# Designing a minibinder against a putative quinol monooxygenase from Streptomyces

Our target: MTGGFALIARFELRDEAAADAFDALVDQMLADIKIHEPAALAYIVHTIPDEPMSRVFYELYEDQAAFDRHQEQRHAQCFLTEAEQHISALRVTFLHPDAGKCPTGI

Our starting binder: QSFSFDEEDIKEIRKLPMLNESGEPVMTNLTLEFKDGSTMYVNYNKPDGRLSISIESDGKSITYHFNIDDPNLSVEKIRKLLEQ

The two are predicted to dock like this:
Amino acid sequence: MTGGFALIARFELRDEAAADAFDALVDQMLADIKIHEPAALAYIVHTIPDEPMSRVFYELYEDQAAFDRHQEQRHAQCFLTEAEQHISALRVTFLHPDAGKCPTGI
Amino acid sequence: QSFSFDEEDIKEIRKLPMLNESGEPVMTNLTLEFKDGSTMYVNYNKPDGRLSISIESDGKSITYHFNIDDPNLSVEKIRKLLEQ
Repeated sequence: MTGGFALIARFELRDEAAADAFDALVDQMLADIKIHEPAALAYIVHTIPDEPMSRVFYELYEDQAAFDRHQEQRHAQCFLTEAEQHISALRVTFLHPDAGKCPTGI
Repeated sequence: QSFSFDEEDIKEIRKLPMLNESGEPVMTNLTLEFKDGSTMYVNYNKPDGRLSISIESDGKSITYHFNIDDPNLSVEKIRKLLEQ
């Protein structure tokens, strides 16, 4: 297997207050990803129209090793530890990039 | 390098399972906070058995890597792995 390593993570949040707190934690983690993880090629947080307590992360890494290194970063570990109280469900779908156009400036 | 602990040393355990669309766990994130202030972060990627255990104390961190096939990873299993 060559090329990128990707995943979609879908978070369900307990209520609106939990969603607001979760979003603040995400902002903190994103700042650190931008500084420290050039091998995280995309890390895009989505809201879903009409689902105010749902969030979807699209993550694209250079390879599986880059994803493993992300999991081991203090900012990633602290995020999941602090966010856990706000999350009612977390689903992950692993993806193998096949074809497409890479984001260049989101 | 080795790390040992007893269950009495643990102050709090947080577990965040990450499920596939069928509801089966594909990753598990576990955090153990110890009474002495240290923290253990466990990331287990079940399909291929990749396990990392990071131990943070006083701003310093060490990470251990294992490859295991254990569908029901437990604190006792973690303790035994670290004693090796």

Every structure and outcome here is a computer prediction, not a laboratory measurement.

## Design 1

We begin with alanine in place of the binder's Leu19 and valine in place of Glu21. Leu19 forms backbone hydrogen bonds with the target's Leu90 and Val92, while Glu21 grazes target Arg91 and Thr93.

In this mutant, predicted binding is greatly diminished, so the starting binder remains our baseline. No reliable pose emerges, leaving the cause open.

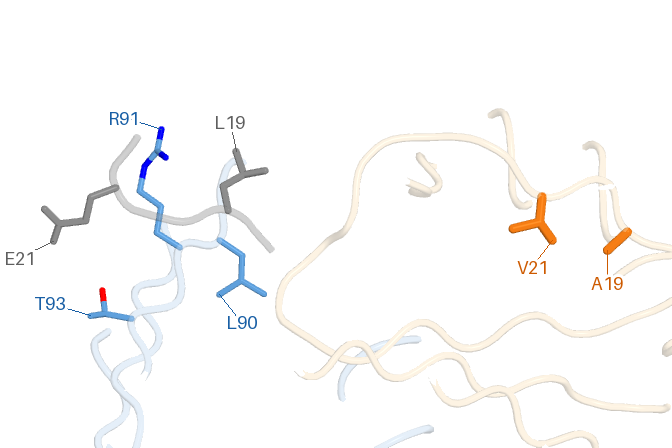
Ala19 and Val21 overlaid on the earlier pose near Leu90, Arg91 and Thr93, with old side chains gray, new ones orange and target residues blue. These views use one predicted model apiece and draw its polar contacts as dashes; the text follows the consensus of the predictions, so the two can differ.

## Design 2

Next comes aspartate in place of Pro17 and isoleucine in place of Thr63. Pro17 brushes target Leu90, and Thr63 rests against target Glu72.

In this variant, predicted recognition improves, and both substitutions enter the baseline. Both positions keep their contacts, and binder Glu21 gains a hydrogen bond to target Thr93. Isoleucine may cover the glutamate's hydrocarbon stem better, but we cannot credit either substitution alone.

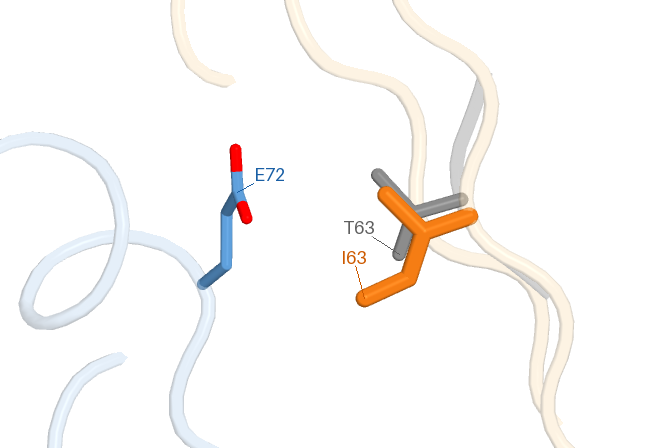
Isoleucine in place of Thr63, beside target Glu72.

## Design 3

Now take glutamate in place of both Met18 and Asp48. Met18 lies against the target's Leu90 and Val92; Asp48 just reaches target Gln64.

The binder bearing them is predicted to engage less tightly than the baseline. Both glutamates keep those contacts, but binder Asn43 and Asn45 let go of target Gln71. A charge pressed against two hydrophobic side chains is a plausible cost.

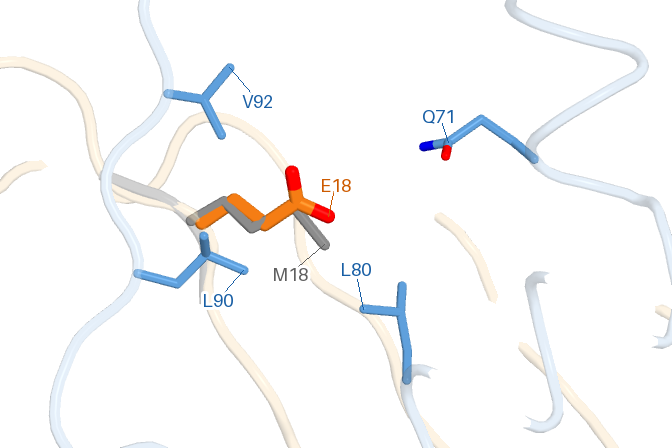
Glutamate in place of Met18, with target Gln71, Leu80, Leu90 and Val92.

## Design 4

Here we have asparagine in place of Lys15 and glutamine in place of Asp48. The originals skim the target's Glu84 and Gln64, respectively.

The pair makes predicted binding weaker. Gln48 gains a hydrogen bond to target Gln64, but binder Asn43 loses target Gln71, and binder Met27 loses target Val92. Those losses may outweigh the new bond.

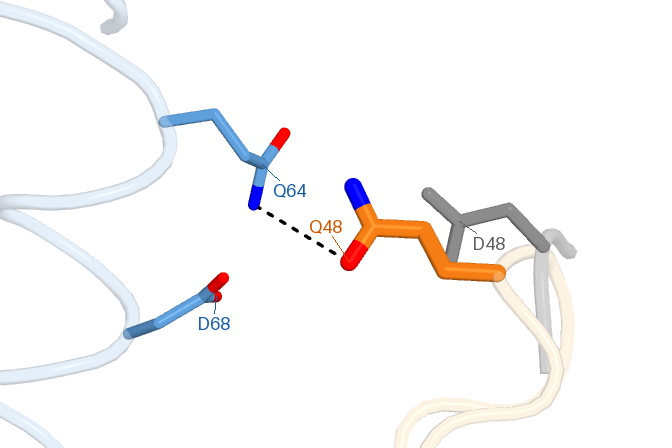
Glutamine in place of Asp48, near target Gln64 and Asp68.

## Design 5

Consider phenylalanine in place of Tyr41 and glycine in place of Lys60. Tyr41 leans on target Gln77; Lys60 has no lasting target contact.

Relative to the baseline, this is a far poorer predicted binder. Phe41 still meets target Gln77, and binder Asp48 bonds to target Gln64, but binder Arg50 leaves that glutamine and Asn43 leaves target Gln71. The missing hydroxyl may matter, or flexible glycine may loosen its strand.

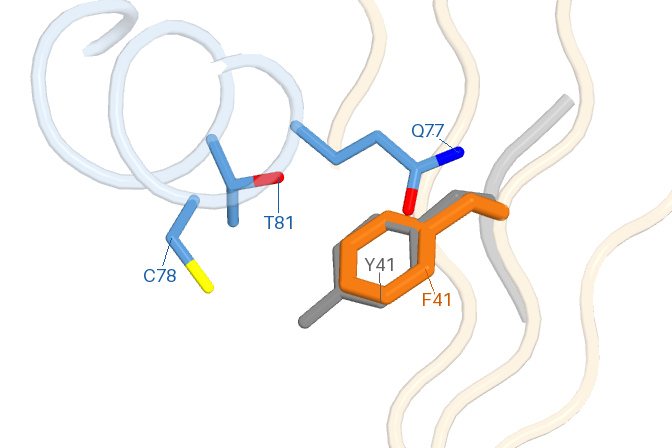
Phenylalanine in place of Tyr41, with target Gln77, Cys78 and Thr81.

## Design 6

What about tyrosine in place of Leu16 and isoleucine in place of Leu19? Leu16 nestles among the target's Leu80, Glu84, Ile87 and Leu90, and Leu19 pairs with the target's strand.

The mutant's modelled binding is sharply diminished. Tyr16 loses target Leu80 and Ile87; Ile19 touches target Arg91 but loses the backbone bond to Leu90. Tyrosine may fit this hydrophobic patch badly, or isoleucine may disturb the pairing.

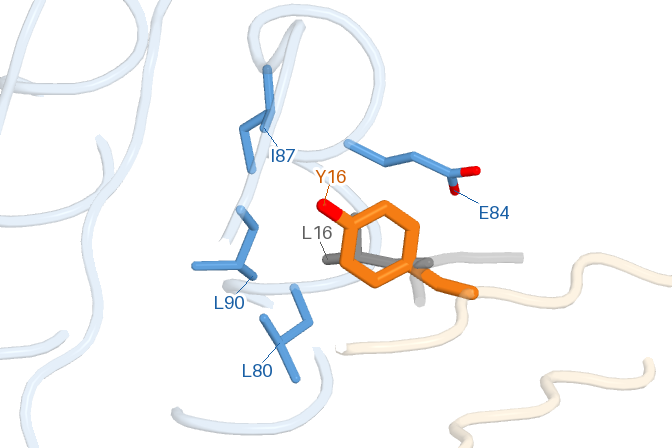
Tyrosine in place of Leu16, with target Leu80, Glu84, Ile87 and Leu90.

## Design 7

We turn to lysine in place of Arg14 and histidine in place of Asn29. Arg14 sits against target Thr81, and Asn29 against target Leu80.

In this variant, computed recognition improves over the baseline, and we carry both substitutions forward. Lys14 keeps its contact. His29 retains target Leu80 while adding packing and a hydrogen bond with target Gln77. Binder Asn43 also bonds to that glutamine, though Glu21 loses its bond to target Thr93. A ring offering both surface and polarity may help, although histidine is not tested alone.

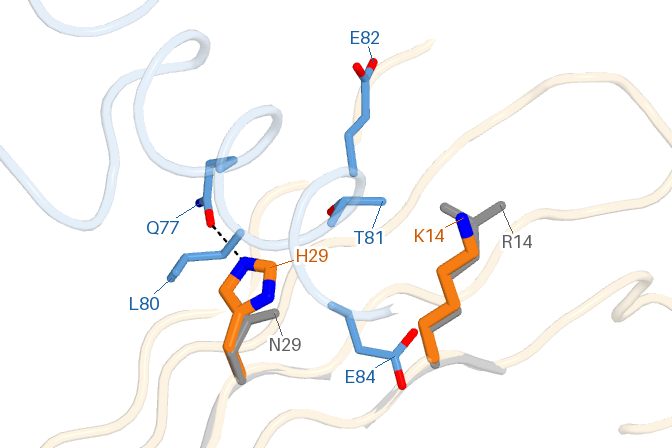
Histidine in place of Asn29 and lysine in place of Arg14, near target Gln77, Leu80 and Thr81.

## Design 8

Next is asparagine in place of Asp36 and arginine in place of His65. Asp36 has no stable partner on the target; His65 lies against target Glu72 and hydrogen-bonds to it.

This binder is expected to engage about as tightly as the baseline, which we keep. Arg65 forms a salt bridge with the same glutamate, apparently an even trade.

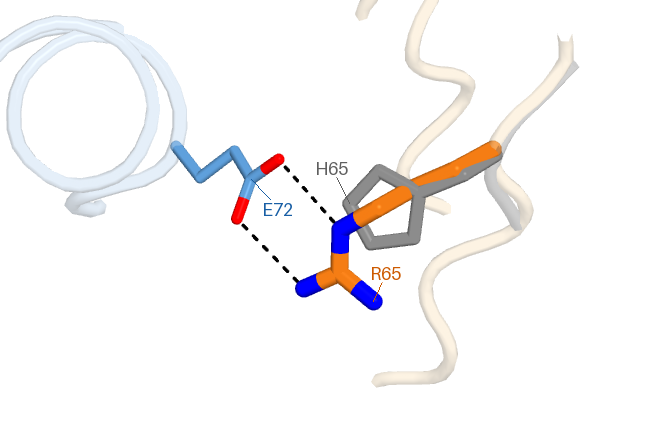
Arginine in place of His65, beside target Glu72.

## Design 9

Now we have aspartate in place of Glu33 and proline in place of Gly59. Glu33 grazes target Thr81, while Gly59 occupies a loop without consistent target contact.

These substitutions make modelled binding weaker. Asp33 loses its light contact, and binder Lys14 gains a bond to the backbone of target Thr81. The contacts explain little; proline might strain the loop.

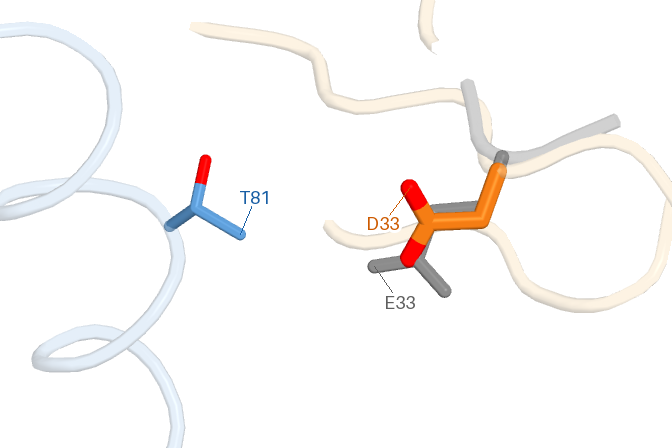
Aspartate in place of Glu33, with target Thr81.

## Design 10

Take aspartate in place of both Glu21 and Glu56. Glu21 skims target Arg91 and Thr93; Glu56 lies along target Arg74 in a salt bridge.

Relative to the baseline, this is a roughly equivalent predicted binder, so neither substitution stays. Asp21 remains peripheral, and Asp56 keeps the bridge without the packing, suggesting that charge matters more than length. Binder His29 shifts its hydrogen bond from target Gln77 to Thr81, and binder Asn43 loses its bond to that glutamine.

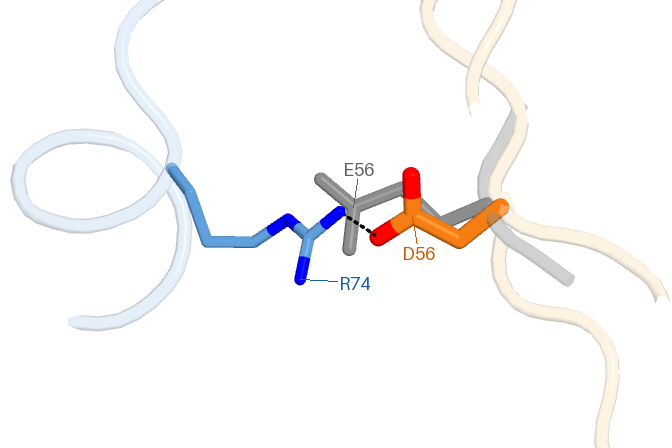
Aspartate in place of Glu56, beside target Arg74.

## Design 11

Here is leucine in place of Lys15 and aspartate in place of Thr31. Lys15 brushes target Glu84; Thr31 both touches and hydrogen-bonds to target Thr81.

In this mutant, predicted binding falls steeply. Both positions retain their contacts, but binder His29 and Asn43 lose their bonds to target Gln77, and Asn43 its packing against target Gln71. Design 10 tolerates losing those bonds, so the shift toward negative charge near target Glu84 may matter more.

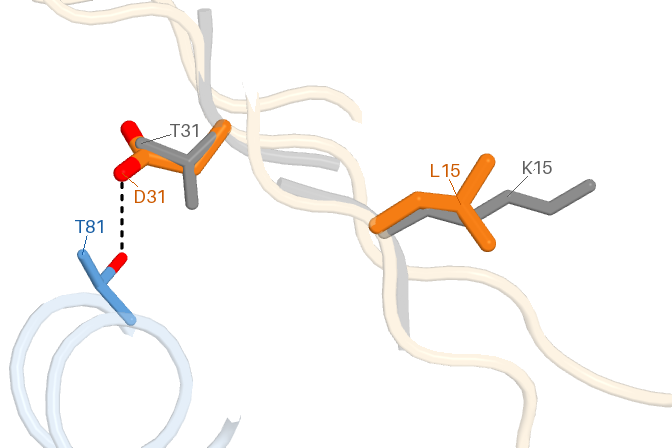
Aspartate in place of Thr31 and leucine in place of Lys15, with target Thr81.

## Design 12

Consider glutamine in place of Asn20 and isoleucine in place of Thr31. Asn20's backbone hydrogen-bonds to target Arg91, and Thr31 bonds to target Thr81.

In this variant, predicted recognition is far poorer than in the baseline. Both bonds give way to glancing contacts, binder Leu16 leaves target Leu80, and binder His29 and Asn43 stop bonding to target Gln77. Isoleucine's lack of a hydroxyl may contribute, as may glutamine's extra length.

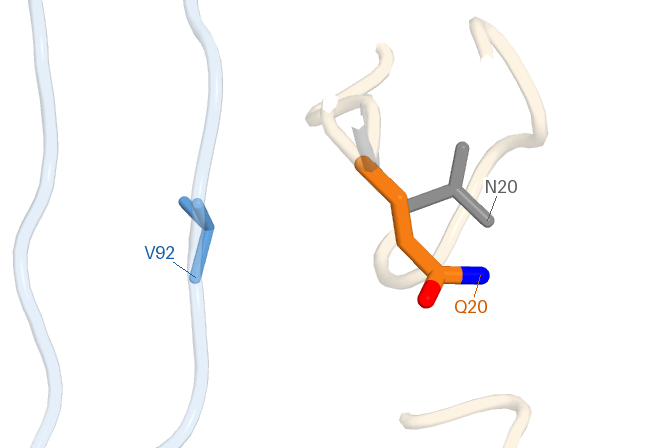
Glutamine in place of Asn20, near target Val92.

## Design 13

What about tyrosine in place of Leu19 and proline in place of Thr31? Recall that Leu19 pairs with target Leu90 and Val92, and Thr31 bonds to target Thr81.

The binder bearing these is predicted to engage less tightly than the baseline. Tyr19 preserves the pairing and adds contact with target Arg91. Pro31 keeps its packing but loses the hydrogen bond, and binder Asn43 no longer rests on target Gln71. Proline, lacking both a hydroxyl and a backbone NH, plausibly suits this strand poorly.

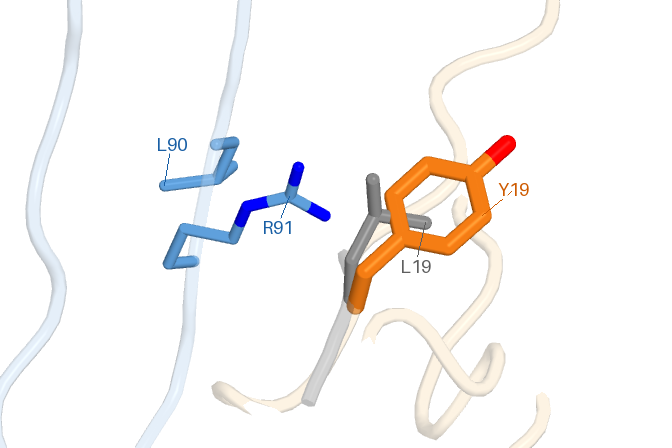
Tyrosine in place of Leu19, with target Leu90 and Arg91.

## Design 14

We move to glutamine in place of Lys14 and aspartate in place of Asn20. Lys14 rests on target Thr81, and Asn20's backbone bonds to target Arg91.

The pair makes predicted binding essentially no different, and the baseline stands. Gln14 adds a bond to the backbone of target Thr81 and contact with target Glu84, while binder Leu16 trades target Ile87 for Glu84. Asp20 keeps its bond, perhaps because it matches asparagine's shape.

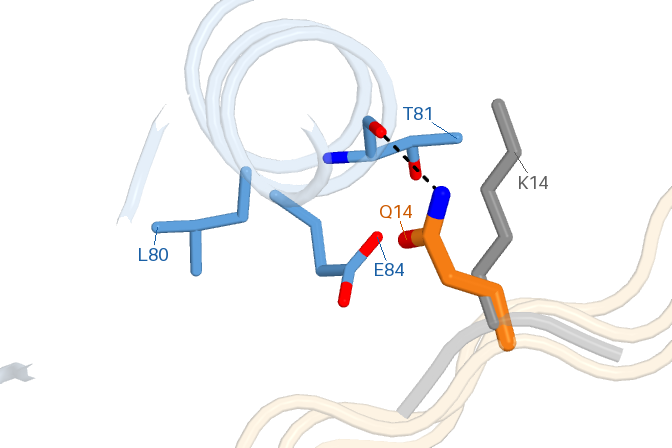
Glutamine in place of Lys14, near target Leu80, Thr81 and Glu84.

## Design 15

Aspartate in place of Asn20 returns, now with alanine in place of Val26. Asn20 bonds to target Arg91, and Val26 only grazes target Phe94.

Relative to the baseline, we get a comparable predicted binder and adopt neither substitution. Asp20 again holds the backbone bond, and Ala26 skims target Val92 and Phe94. Valine's extra bulk seems to contribute little.

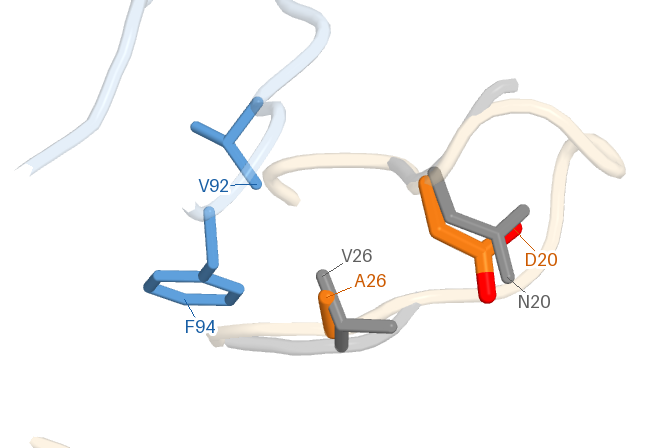
Aspartate in place of Asn20 and alanine in place of Val26, with target Val92 and Phe94.

## Design 16

Now take tyrosine in place of Lys14 and phenylalanine in place of Met18. Lys14 contacts target Thr81; Met18 covers target Leu90 and Val92.

In this mutant, predicted binding is roughly preserved, and the baseline stays. Both rings keep those contacts, and Phe18 also reaches target Leu80, while binder Met27 loses target Val92. Together with design 3, this suggests that position 18 needs hydrophobicity more than a particular shape.

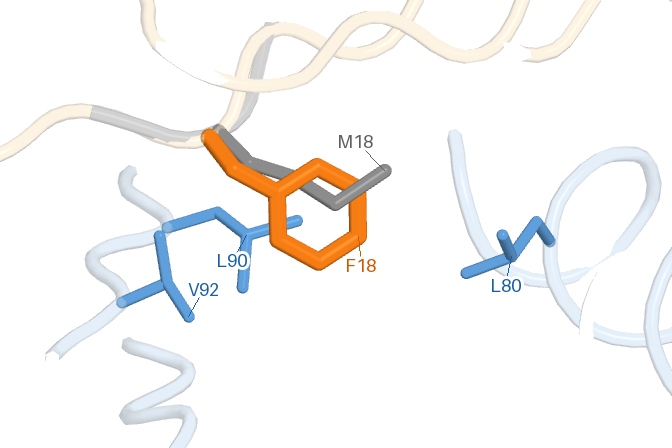
Phenylalanine in place of Met18, with target Leu80, Leu90 and Val92.

## What the predictions favor

The best is design 7, carrying Lys14, Asp17, His29 and Ile63. It has a confidently modelled interface and is predicted to bind far better than the start.

Its sequence: QSFSFDEEDIKEIKKLDMLNESGEPVMTHLTLEFKDGSTMYVNYNKPDGRLSISIESDGKSIIYHFNIDDPNLSVEKIRKLLEQ

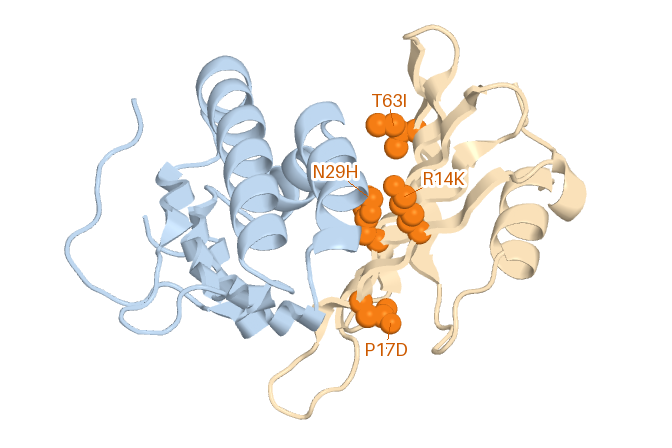
The final complex, with the target pale blue, the binder pale orange and the changed side chains as orange spheres.

So what does this target want? The predictions favor hydrophobic binder residues at 16, 18 and 27, covering the target's Phe67, Leu80, Ile87, Leu90, Val92 and Phe94. Alongside, they favor binder Leu19 pairing with the target's strand, followed by asparagine or aspartate at 20.

Along the target's helices, they favor binder His29 and Tyr41 against target Gln77, Thr31 against target Thr81, and Asn43 and Asn45 against target Gln71. Binder Ile63, with histidine or arginine at 65, suits target Glu72. Binder Arg50 complements target Asp68, and an acid at 56 complements target Arg74.

Because substitutions come in pairs, the warnings are tentative. The predictions argue against tyrosine at 16, an acid at 18, glutamine at 20, and replacing Lys15, Leu19, Thr31, Tyr41 or Asp48. Above all, look beyond the substituted residue: every design that loses binder Asn43's packing against target Gln71 is predicted to bind worse.